The starting design is a 63-residue helical minibinder, modelled against DNA protection during starvation protein 2.

Target sequence: MNQTAAALTTDAKTAIADALNQCVAETAVTTMLAQNFHWNVKGMGFGPLHDLFQKIYEDHFVAQDDLAERIRALDVHAEGMLAGMLKRSKINEHDGHANDKEMIRIMMEAQETLASTIAGAGQLAADHGDTLTEDLCIARGTEHEKFAWFLRAHLAG

Starting binder sequence: MTPEDAEDYEMFDSFLLVTDPSGPAFQSLSPEYQAQFRGDPERKRREFEALMARRRAVRARRR

Folding the sequences together gives this model.
Amino acid sequence: MNQTAAALTTDAKTAIADALNQCVAETAVTTMLAQNFHWNVKGMGFGPLHDLFQKIYEDHFVAQDDLAERIRALDVHAEGMLAGMLKRSKINEHDGHANDKEMIRIMMEAQETLASTIAGAGQLAADHGDTLTEDLCIARGTEHEKFAWFLRAHLAG
Amino acid sequence: MTPEDAEDYEMFDSFLLVTDPSGPAFQSLSPEYQAQFRGDPERKRREFEALMARRRAVRARRR
């Protein structure tokens, strides 16, 4: 059942890549959201929230490239314009004026949304036998599950 | 332990600092968050270990 990109139809490649472009968009918006929160979180000396937001945006910055490289492996254009990403993204920007609890909640919800978007792309890839895209989406999903867990743990036990 | 696993555990260790009310990490959180926090570090460790087991399984399949 495993298929390489070369074995997929043009229609399958287009559909999968469109789903991945949605993932790229949401990952990019979330990268900047995490960096914004890293800059602006209050009450953090060298606290774990400042470090957590940094680990998130560092992970997500690398992930954008991983996702975009898969889009190119499917022979489809990767969409890199910020305005286009914001239009695609179900995750919203934030101006960074929030307390630590609000930043945690916003980022937790962003991670859950992105996990859902990634899972959808993974299922679509699986339906077409694109196991390389499916595996990438599973790996990304576990990263977003991890970040959501840490954020949720900070809110209340 | 892989470098990826080590990073995950470093993040967990940083989180555990939040469970010490006398520590600077806990004290840096908002008063609203501090008032609500009723951490149970042993339960959180069990949850984290379950999460790590899933993550290790995914990593092993990709090799």
């Amino acid at each position: 059942m495993n298929q390489t990109a070369a074995a997929l139809t043009t229609d399958a490649k287009t559909a999968i890549a469109d789903a991945l472009n949605q993932c790229v968009a949401e990952t990019a918006v979330t990268t900047m959201l995490a960096q914004n929160f890293h800059w602006n979180v209050k009450g953090m000396g060298f606290g774990p929230l400042h470090d957590l937001f940094q680990k998130i945006y560092e992970d997500h910055f690398v992930a954008q490239d991983d996702l975009a490289e898969r889009i190119r492996a499917l022979d489809v254009h990767a969409e890199g314009m910020l305005a286009g990403m914001l239009k695609r993204s179900k995750i919203n920007e934030h101006d960074g004026h929030a307390n630590d609890k609000e930043m945690i909640r916003i980022m937790m919800e962003a991670q859950e949304t992105l996990a859902s978007t990634i899972a959808g792309a993974g299922q679509l890839a699986a339906d077409h036998g694109d196991t390389l895209t499916e595996d990438l989406c599973i790996a990304r999903g576990t990263e977003h599950e991890k970040f959501a867990w840490f954020l949720r743990a900070h809110l209340a036990g | 332990m892989t470098p990826e696993d080590a990073e995950d555990y470093e993040m967990f260790d940083s989180f555990l600092l939040v469970t010490d009310p006398s520590g600077p990490a806990f004290q840096s959180l908002s008063p609203e968050y501090q008032a609500q926090f009723r951490g149970d570090p042993e339960r959180k460790r069990r949850e984290f270990e379950a999460l790590m087991a899933r993550r290790r399984a995914v990593r092993a399949r990709r090799r």

All structures and binding effects here are inferred by computation, not observed experimentally.

The binder rests its first and fourth helices on the target's C-terminal helix. Binder Met11, Phe12, Phe15, Lys44, Glu47, Phe48 and Leu51 gather around target Trp149, Phe150 and Ala153. Nearby, binder Asp8, Arg54 and Arg55 form salt bridges with target Lys146, Glu145 and Glu143, respectively. This design is the first baseline, and each mutant is built from and compared with the current baseline.

## Mutant 1: D8T/F12K

D8T/F12K makes for a far worse predicted binder, with no reliable docking. Binder Thr8 cannot reproduce the salt bridge to target Lys146, while Lys12 puts a charge where a ring lay against target Trp149 and Phe150. Either could be responsible.

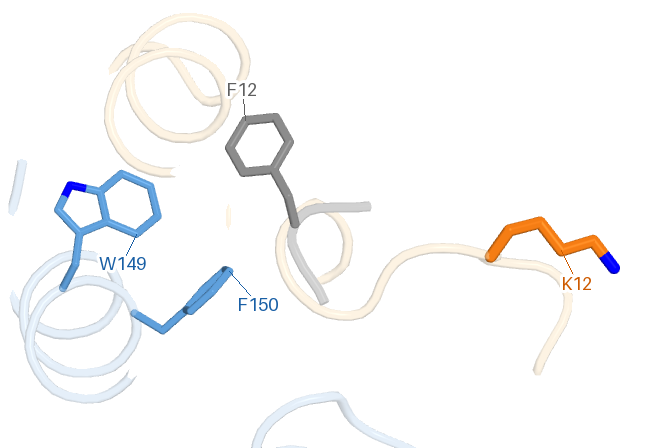
F12K beside target Trp149 and Phe150, overlaid on the baseline pose, with the old side chain gray, the new one orange and target residues blue. These views use one predicted model apiece and draw its polar contacts as dashes; the text goes by what most predictions agree on, which may be fewer bonds.

## Mutant 2: S28H/E32L

After S28H/E32L, the binder is expected to bind more loosely. Neither position held a steady contact before. Binder Leu32 now grazes target Asp100, and binder Tyr33 gains target Leu49. These small changes do not explain the decline.

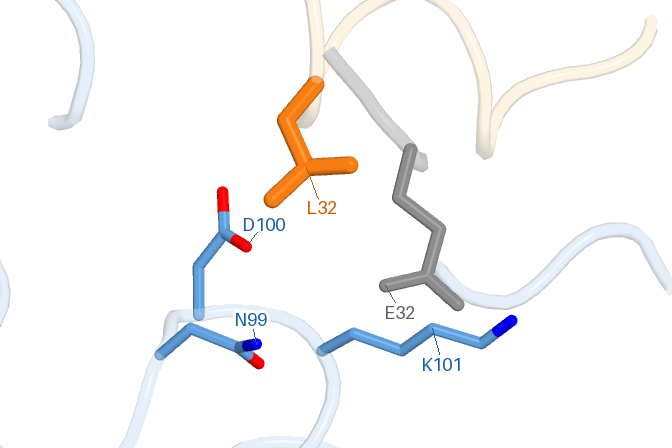
E32L near target Asn99, Asp100 and Lys101.

## Mutant 3: Y33F/K44E

Y33F/K44E is predicted to bind far more weakly than the baseline, and its placement is uncertain. Binder Tyr33, in helix 3, only brushed target His154, whereas Lys44 lay along target Trp149 and Ala153. A shorter, acidic side chain may cover that surface poorly, but the lost tyrosine hydroxyl could also matter.

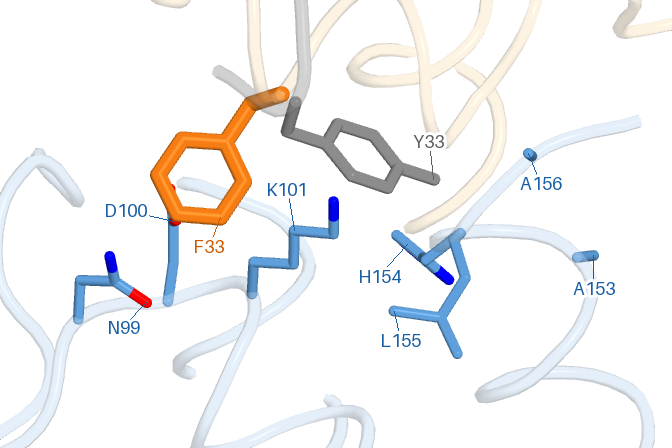
Y33F overlaid on the baseline pose, near target Asn99 to Lys101 and Ala153 to Ala156.

## Mutant 4: F48Y/L51D

For F48Y/L51D, the prediction is greatly reduced binding, without a dependable pose. Binder Phe48 met target Trp149 and Phe150, and Leu51 lay against target Glu145, Lys146 and Trp149. Both mutations add polar groups here, and burying those without partners is generally costly.

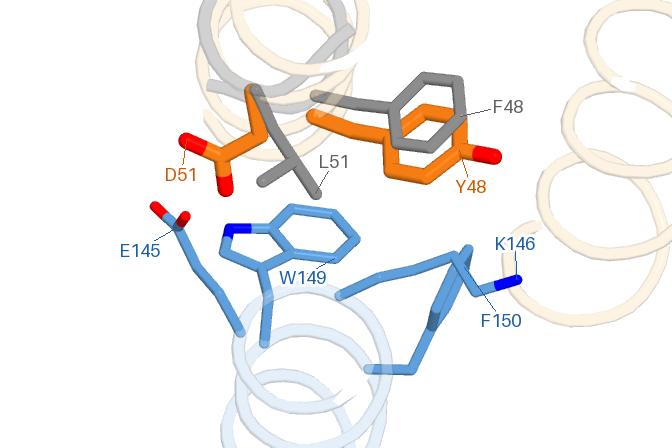
F48Y/L51D overlaid on the baseline pose, with target Glu145, Lys146, Trp149 and Phe150.

## Mutant 5: F12N

F12N alone gives a far worse computed binder that finds no convincing position. This isolates binder Phe12: a small polar amide apparently cannot replace its ring against target Trp149 and Phe150.

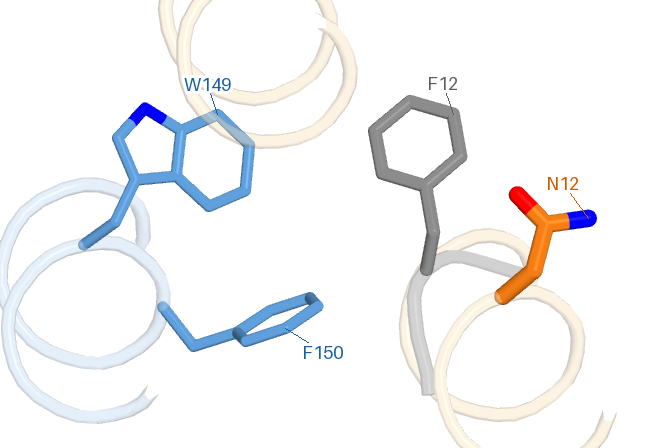
F12N overlaid on the baseline pose, beside target Trp149 and Phe150.

## Mutant 6: F12V

With F12V, modelled binding is looser. Binder Val12 still reaches target Trp149 and Phe150, and new contacts elsewhere, including a salt bridge from binder Glu7 to target Lys55, do not compensate. Valine fares better than asparagine, suggesting that nonpolar character preserves the pose while a large ring fills the site better.

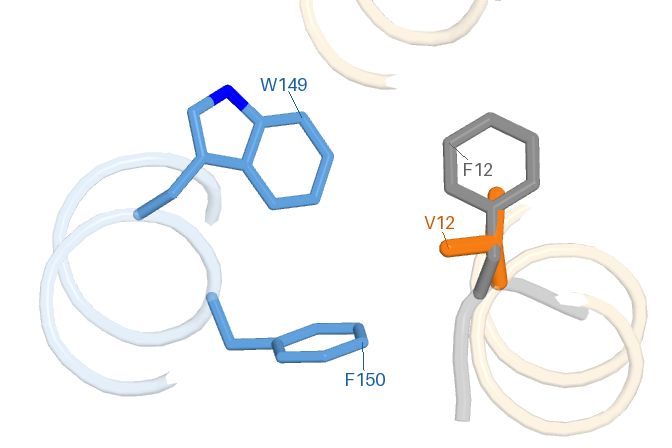
F12V beside target Trp149 and Phe150.

## Mutant 7: E47D/L51A

Predicted binding for E47D/L51A falls far below the baseline, with no trustworthy arrangement. Binder Glu47 both hydrogen-bonded to target Trp149 and lay against it, with Leu51 alongside. Shortening both probably uncovers the tryptophan, though their contributions cannot be separated.

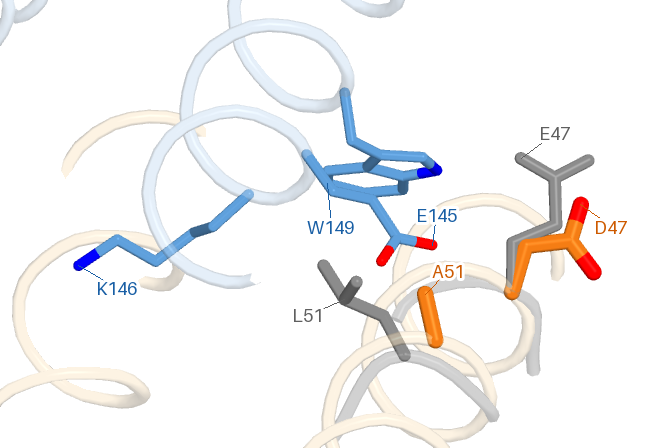
E47D/L51A overlaid on the baseline pose, with target Glu145, Lys146 and Trp149.

## Mutant 8: F15D/V58W

F15D/V58W is predicted to reduce binding. Binder Asp15 keeps target Phe150 and hydrogen-bonds to His154, but loses Ala153. In helix 4, Trp58 keeps target Ile138 and exchanges Thr142 for Ala139, while binder Arg62 leaves Ala139 for a salt bridge with target Asp135. The new polar contacts may not repay the disturbed packing.

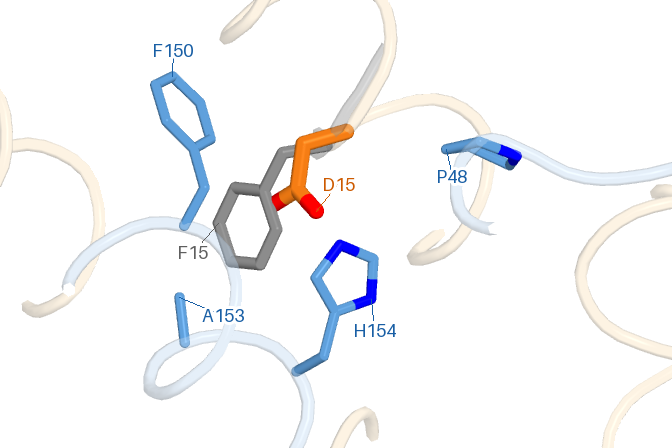
F15D among target Pro48, Phe150, Ala153 and His154.

## Mutant 9: E47K

E47K yields a far worse binder in the model, with no settled pose. Lysine cannot accept a hydrogen bond from the ring NH of target Trp149, as binder Glu47 presumably does. It also brings positive charge near target Arg152, which may add repulsion.

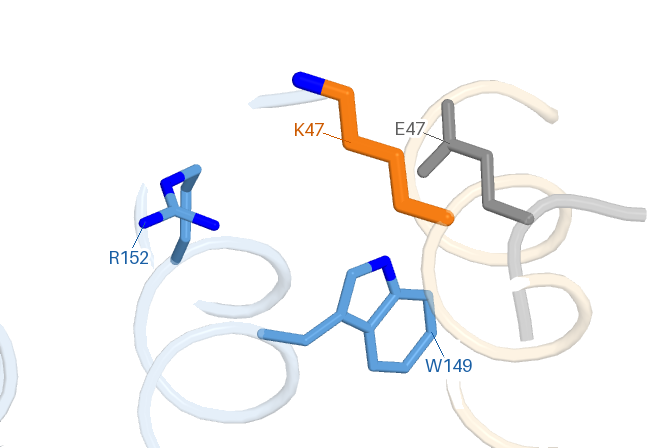
E47K overlaid on the baseline pose, near target Trp149 and Arg152.

## Mutant 10: R38G

After R38G, the binder is expected to bind tighter. Binder Arg38, in a loop, had no steady contact, while Gly38 lightly touches target Ala153 through Ala156. Binder Phe37 gains target Asp100, Glu7 pairs with target Lys55, and Asp8 settles against target Lys146. Glycine's small size and flexibility may let the loop approach more closely. This becomes the baseline.

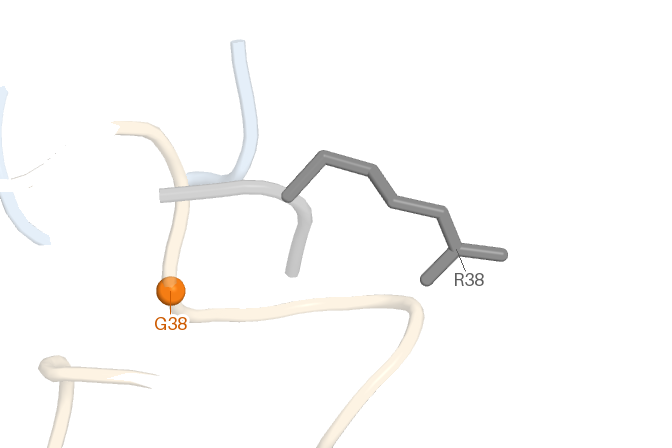
R38G, with the earlier binder overlaid on the new pose and no target residue close enough to be drawn.

## Mutant 11: L29M/R54K

L29M/R54K is predicted to bind more tightly than the baseline. Binder Met29 reaches target Met44, where leucine had no lasting contact. Lys54 keeps the salt bridge to target Glu145 and also lies against it, while binder Val18 and Tyr33 gain target Gly45. Better coverage of this target loop may help, but neither mutation is tested alone. Both carry forward.

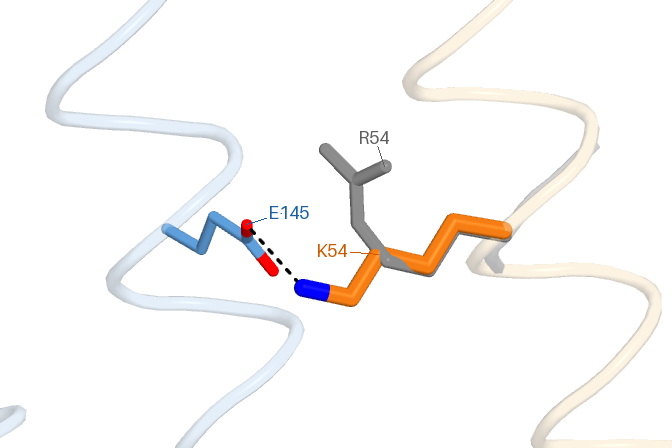
R54K beside target Glu145.

## Mutant 12: E7Y/G39F

The prediction for E7Y/G39F is sharply reduced binding, with docking left unresolved. Binder Tyr7 cannot keep the salt bridge to target Lys55. Phe39 puts a bulky ring in place of a loop glycine that skimmed target Gly157, so crowding or backbone strain may also contribute.

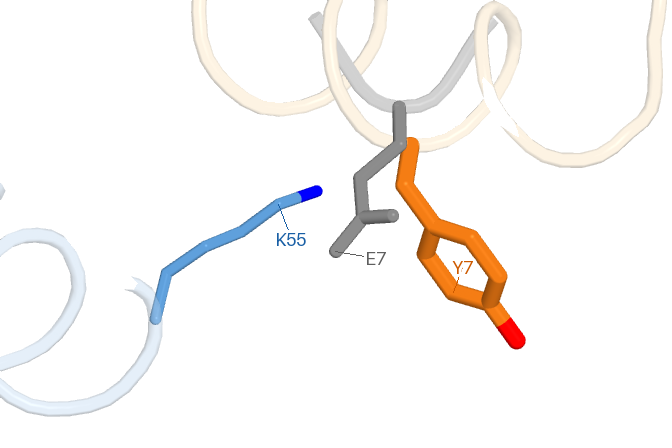
E7Y beside target Lys55.

## Mutant 13: F15M/R55Q

F15M/R55Q makes for a better predicted binder. Flexible binder Met15 keeps target Ala153 and His154 and adds Trp149. Gln55 gives up arginine's salt bridge to target Glu143 and hydrogen bond to the Thr142 backbone, but also removes a positive charge beside target Lys146. Elsewhere, binder Ser14 gains target Pro48 and Arg43 loses its hydrogen bond to target Gly157. Better fit or less repulsion could explain the result. Both mutations join the baseline.

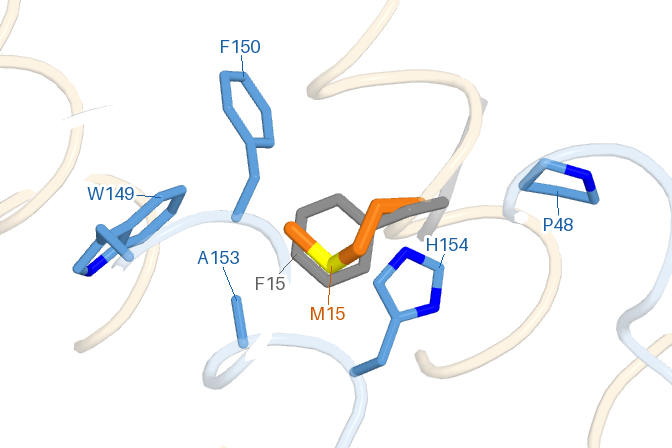
F15M among target Pro48, Trp149, Phe150, Ala153 and His154.

## Mutant 14: M15V

After M15V, modelled binding is about the same. Binder Val15 retains target Ala153 and His154 but not Trp149. Binder Phe12 loses target Phe150, while Arg43 regains its hydrogen bond to target Gly157. Methionine's reach to the tryptophan therefore seems dispensable, though the baseline keeps Met15.

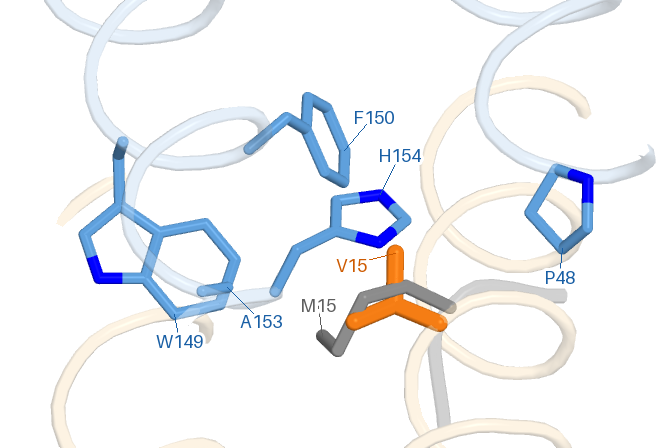
M15V among target Pro48, Trp149, Phe150, Ala153 and His154.

## Mutant 15: M15A/Q36H

M15A/Q36H is computed to bind far more loosely than the baseline. Binder His36 preserves glutamine's contact with target Lys101 and backbone hydrogen bond with Ala156. Ala15 retains only target His154, and binder Phe12 and Val18 lose target Phe150 and Gly45, respectively. Alanine is plausibly too small, although a cost from His36 cannot be excluded.

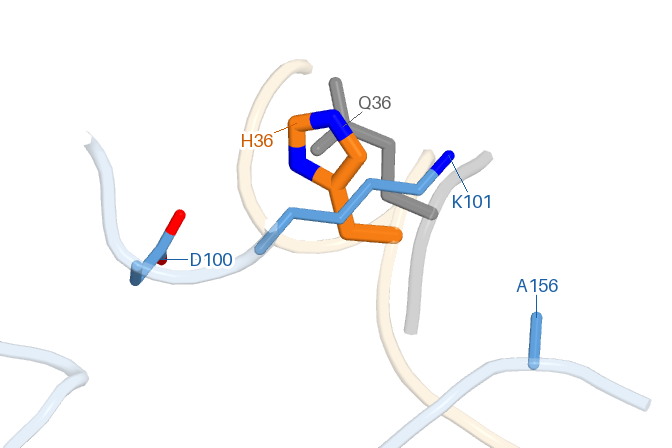
Q36H near target Asp100, Lys101 and Ala156.

## Mutant 16: L51D/V58A

L51D/V58A is predicted to weaken binding. Binder Asp51 leaves target Trp149 and only grazes Lys146. Ala58 keeps target Thr142 but loses Ile138 and Ala139. Binder Arg59 also loses the salt bridge it makes to target Glu143 in the baseline, though Gln55 gains a hydrogen bond to target Thr142. Reduced nonpolar coverage along helix 4 is a likely cause.

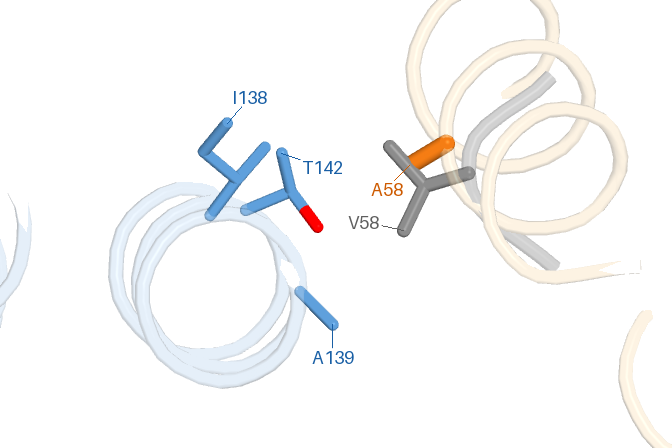
V58A beside target Ile138, Ala139 and Thr142.

## Mutant 17: F37H/R62T

F37H/R62T gives a worse predicted binder. Binder Phe37 nestled among target Asp100, Lys101, Ile104, His154 and Leu155, whereas the more polar His37 merely brushes Ala156. Thr62 loses target Ala139, and binder Met29 moves from target Met44 to Leu49 and Asp100. Vacating the phenylalanine's site seems the larger change, but it is not isolated.

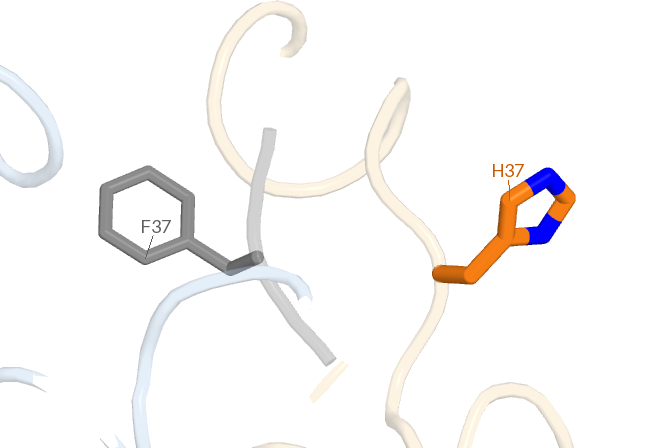
F37H, with the earlier binder overlaid on the new pose and no target residue close enough to be drawn.

## Mutant 18: R59W

After R59W, the binder is expected to bind far more loosely. Binder Arg59 paired with target Glu143 despite the nearby positive Lys146, while Trp59 finds no lasting contact. The pose shifts: binder Val18, Thr19 and Tyr33 lose target Gly45, His154 and Met44, respectively, and Met29 and Ser30 meet target Asp100. The salt bridge may help hold the binder in register.

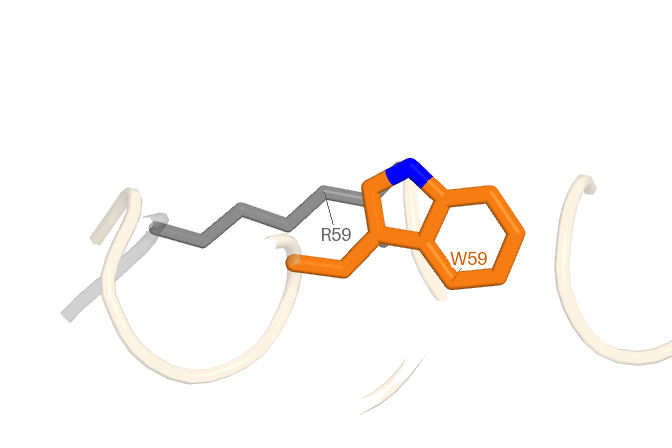
R59W, with the earlier binder overlaid on the new pose and no target residue close enough to be drawn.

## The resulting design

The best design is mutant 13, carrying F15M/L29M/R38G/R54K/R55Q. It is predicted to bind far better than the start, with a confidently modelled interface.

Final binder sequence: MTPEDAEDYEMFDSMLLVTDPSGPAFQSMSPEYQAQFGGDPERKRREFEALMAKQRAVRARRR

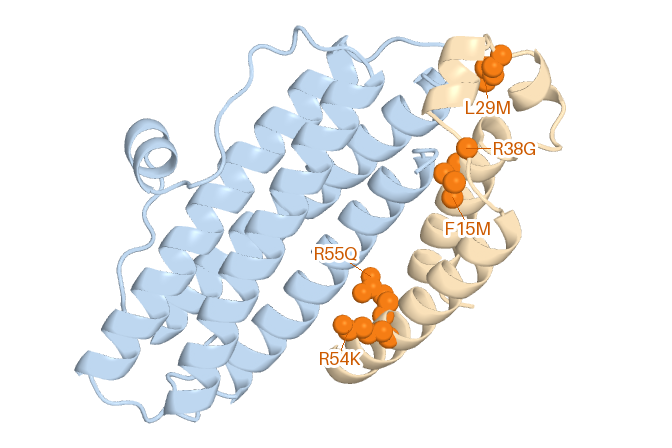
The final complex, with the target pale blue, the binder pale orange and side chains that differ from the start as orange spheres.

The predictions favor close, largely nonpolar coverage of target Trp149 and Phe150. The clearest evidence is for a large hydrophobic ring at binder position 12 and a glutamate at 47, hydrogen-bonded to Trp149. Paired mutations also support keeping binder Lys44, Phe48 and Leu51 around this patch. At binder position 15, methionine and valine serve about equally against target Ala153 and His154.

Around that core, the predictions favor glycine at binder position 38, whose backbone hydrogen-bonds to target His154 in the final model, and arginine at 59, facing target Glu143. Less directly, they support binder Phe37 near target Ile104 and Leu155, Met29 against target Met44, and a modest nonpolar residue at 58 against target Ile138. The best design also pairs binder Glu7, Asp8 and Lys54 with target Lys55, Lys146 and Glu145, and has neutral glutamine at 55.

The predictions argue against shrinking or making polar the hydrophobic side chains at positions 12 and 51, reversing the charge at 47, and trading the salt bridge at 59 for aromatic bulk.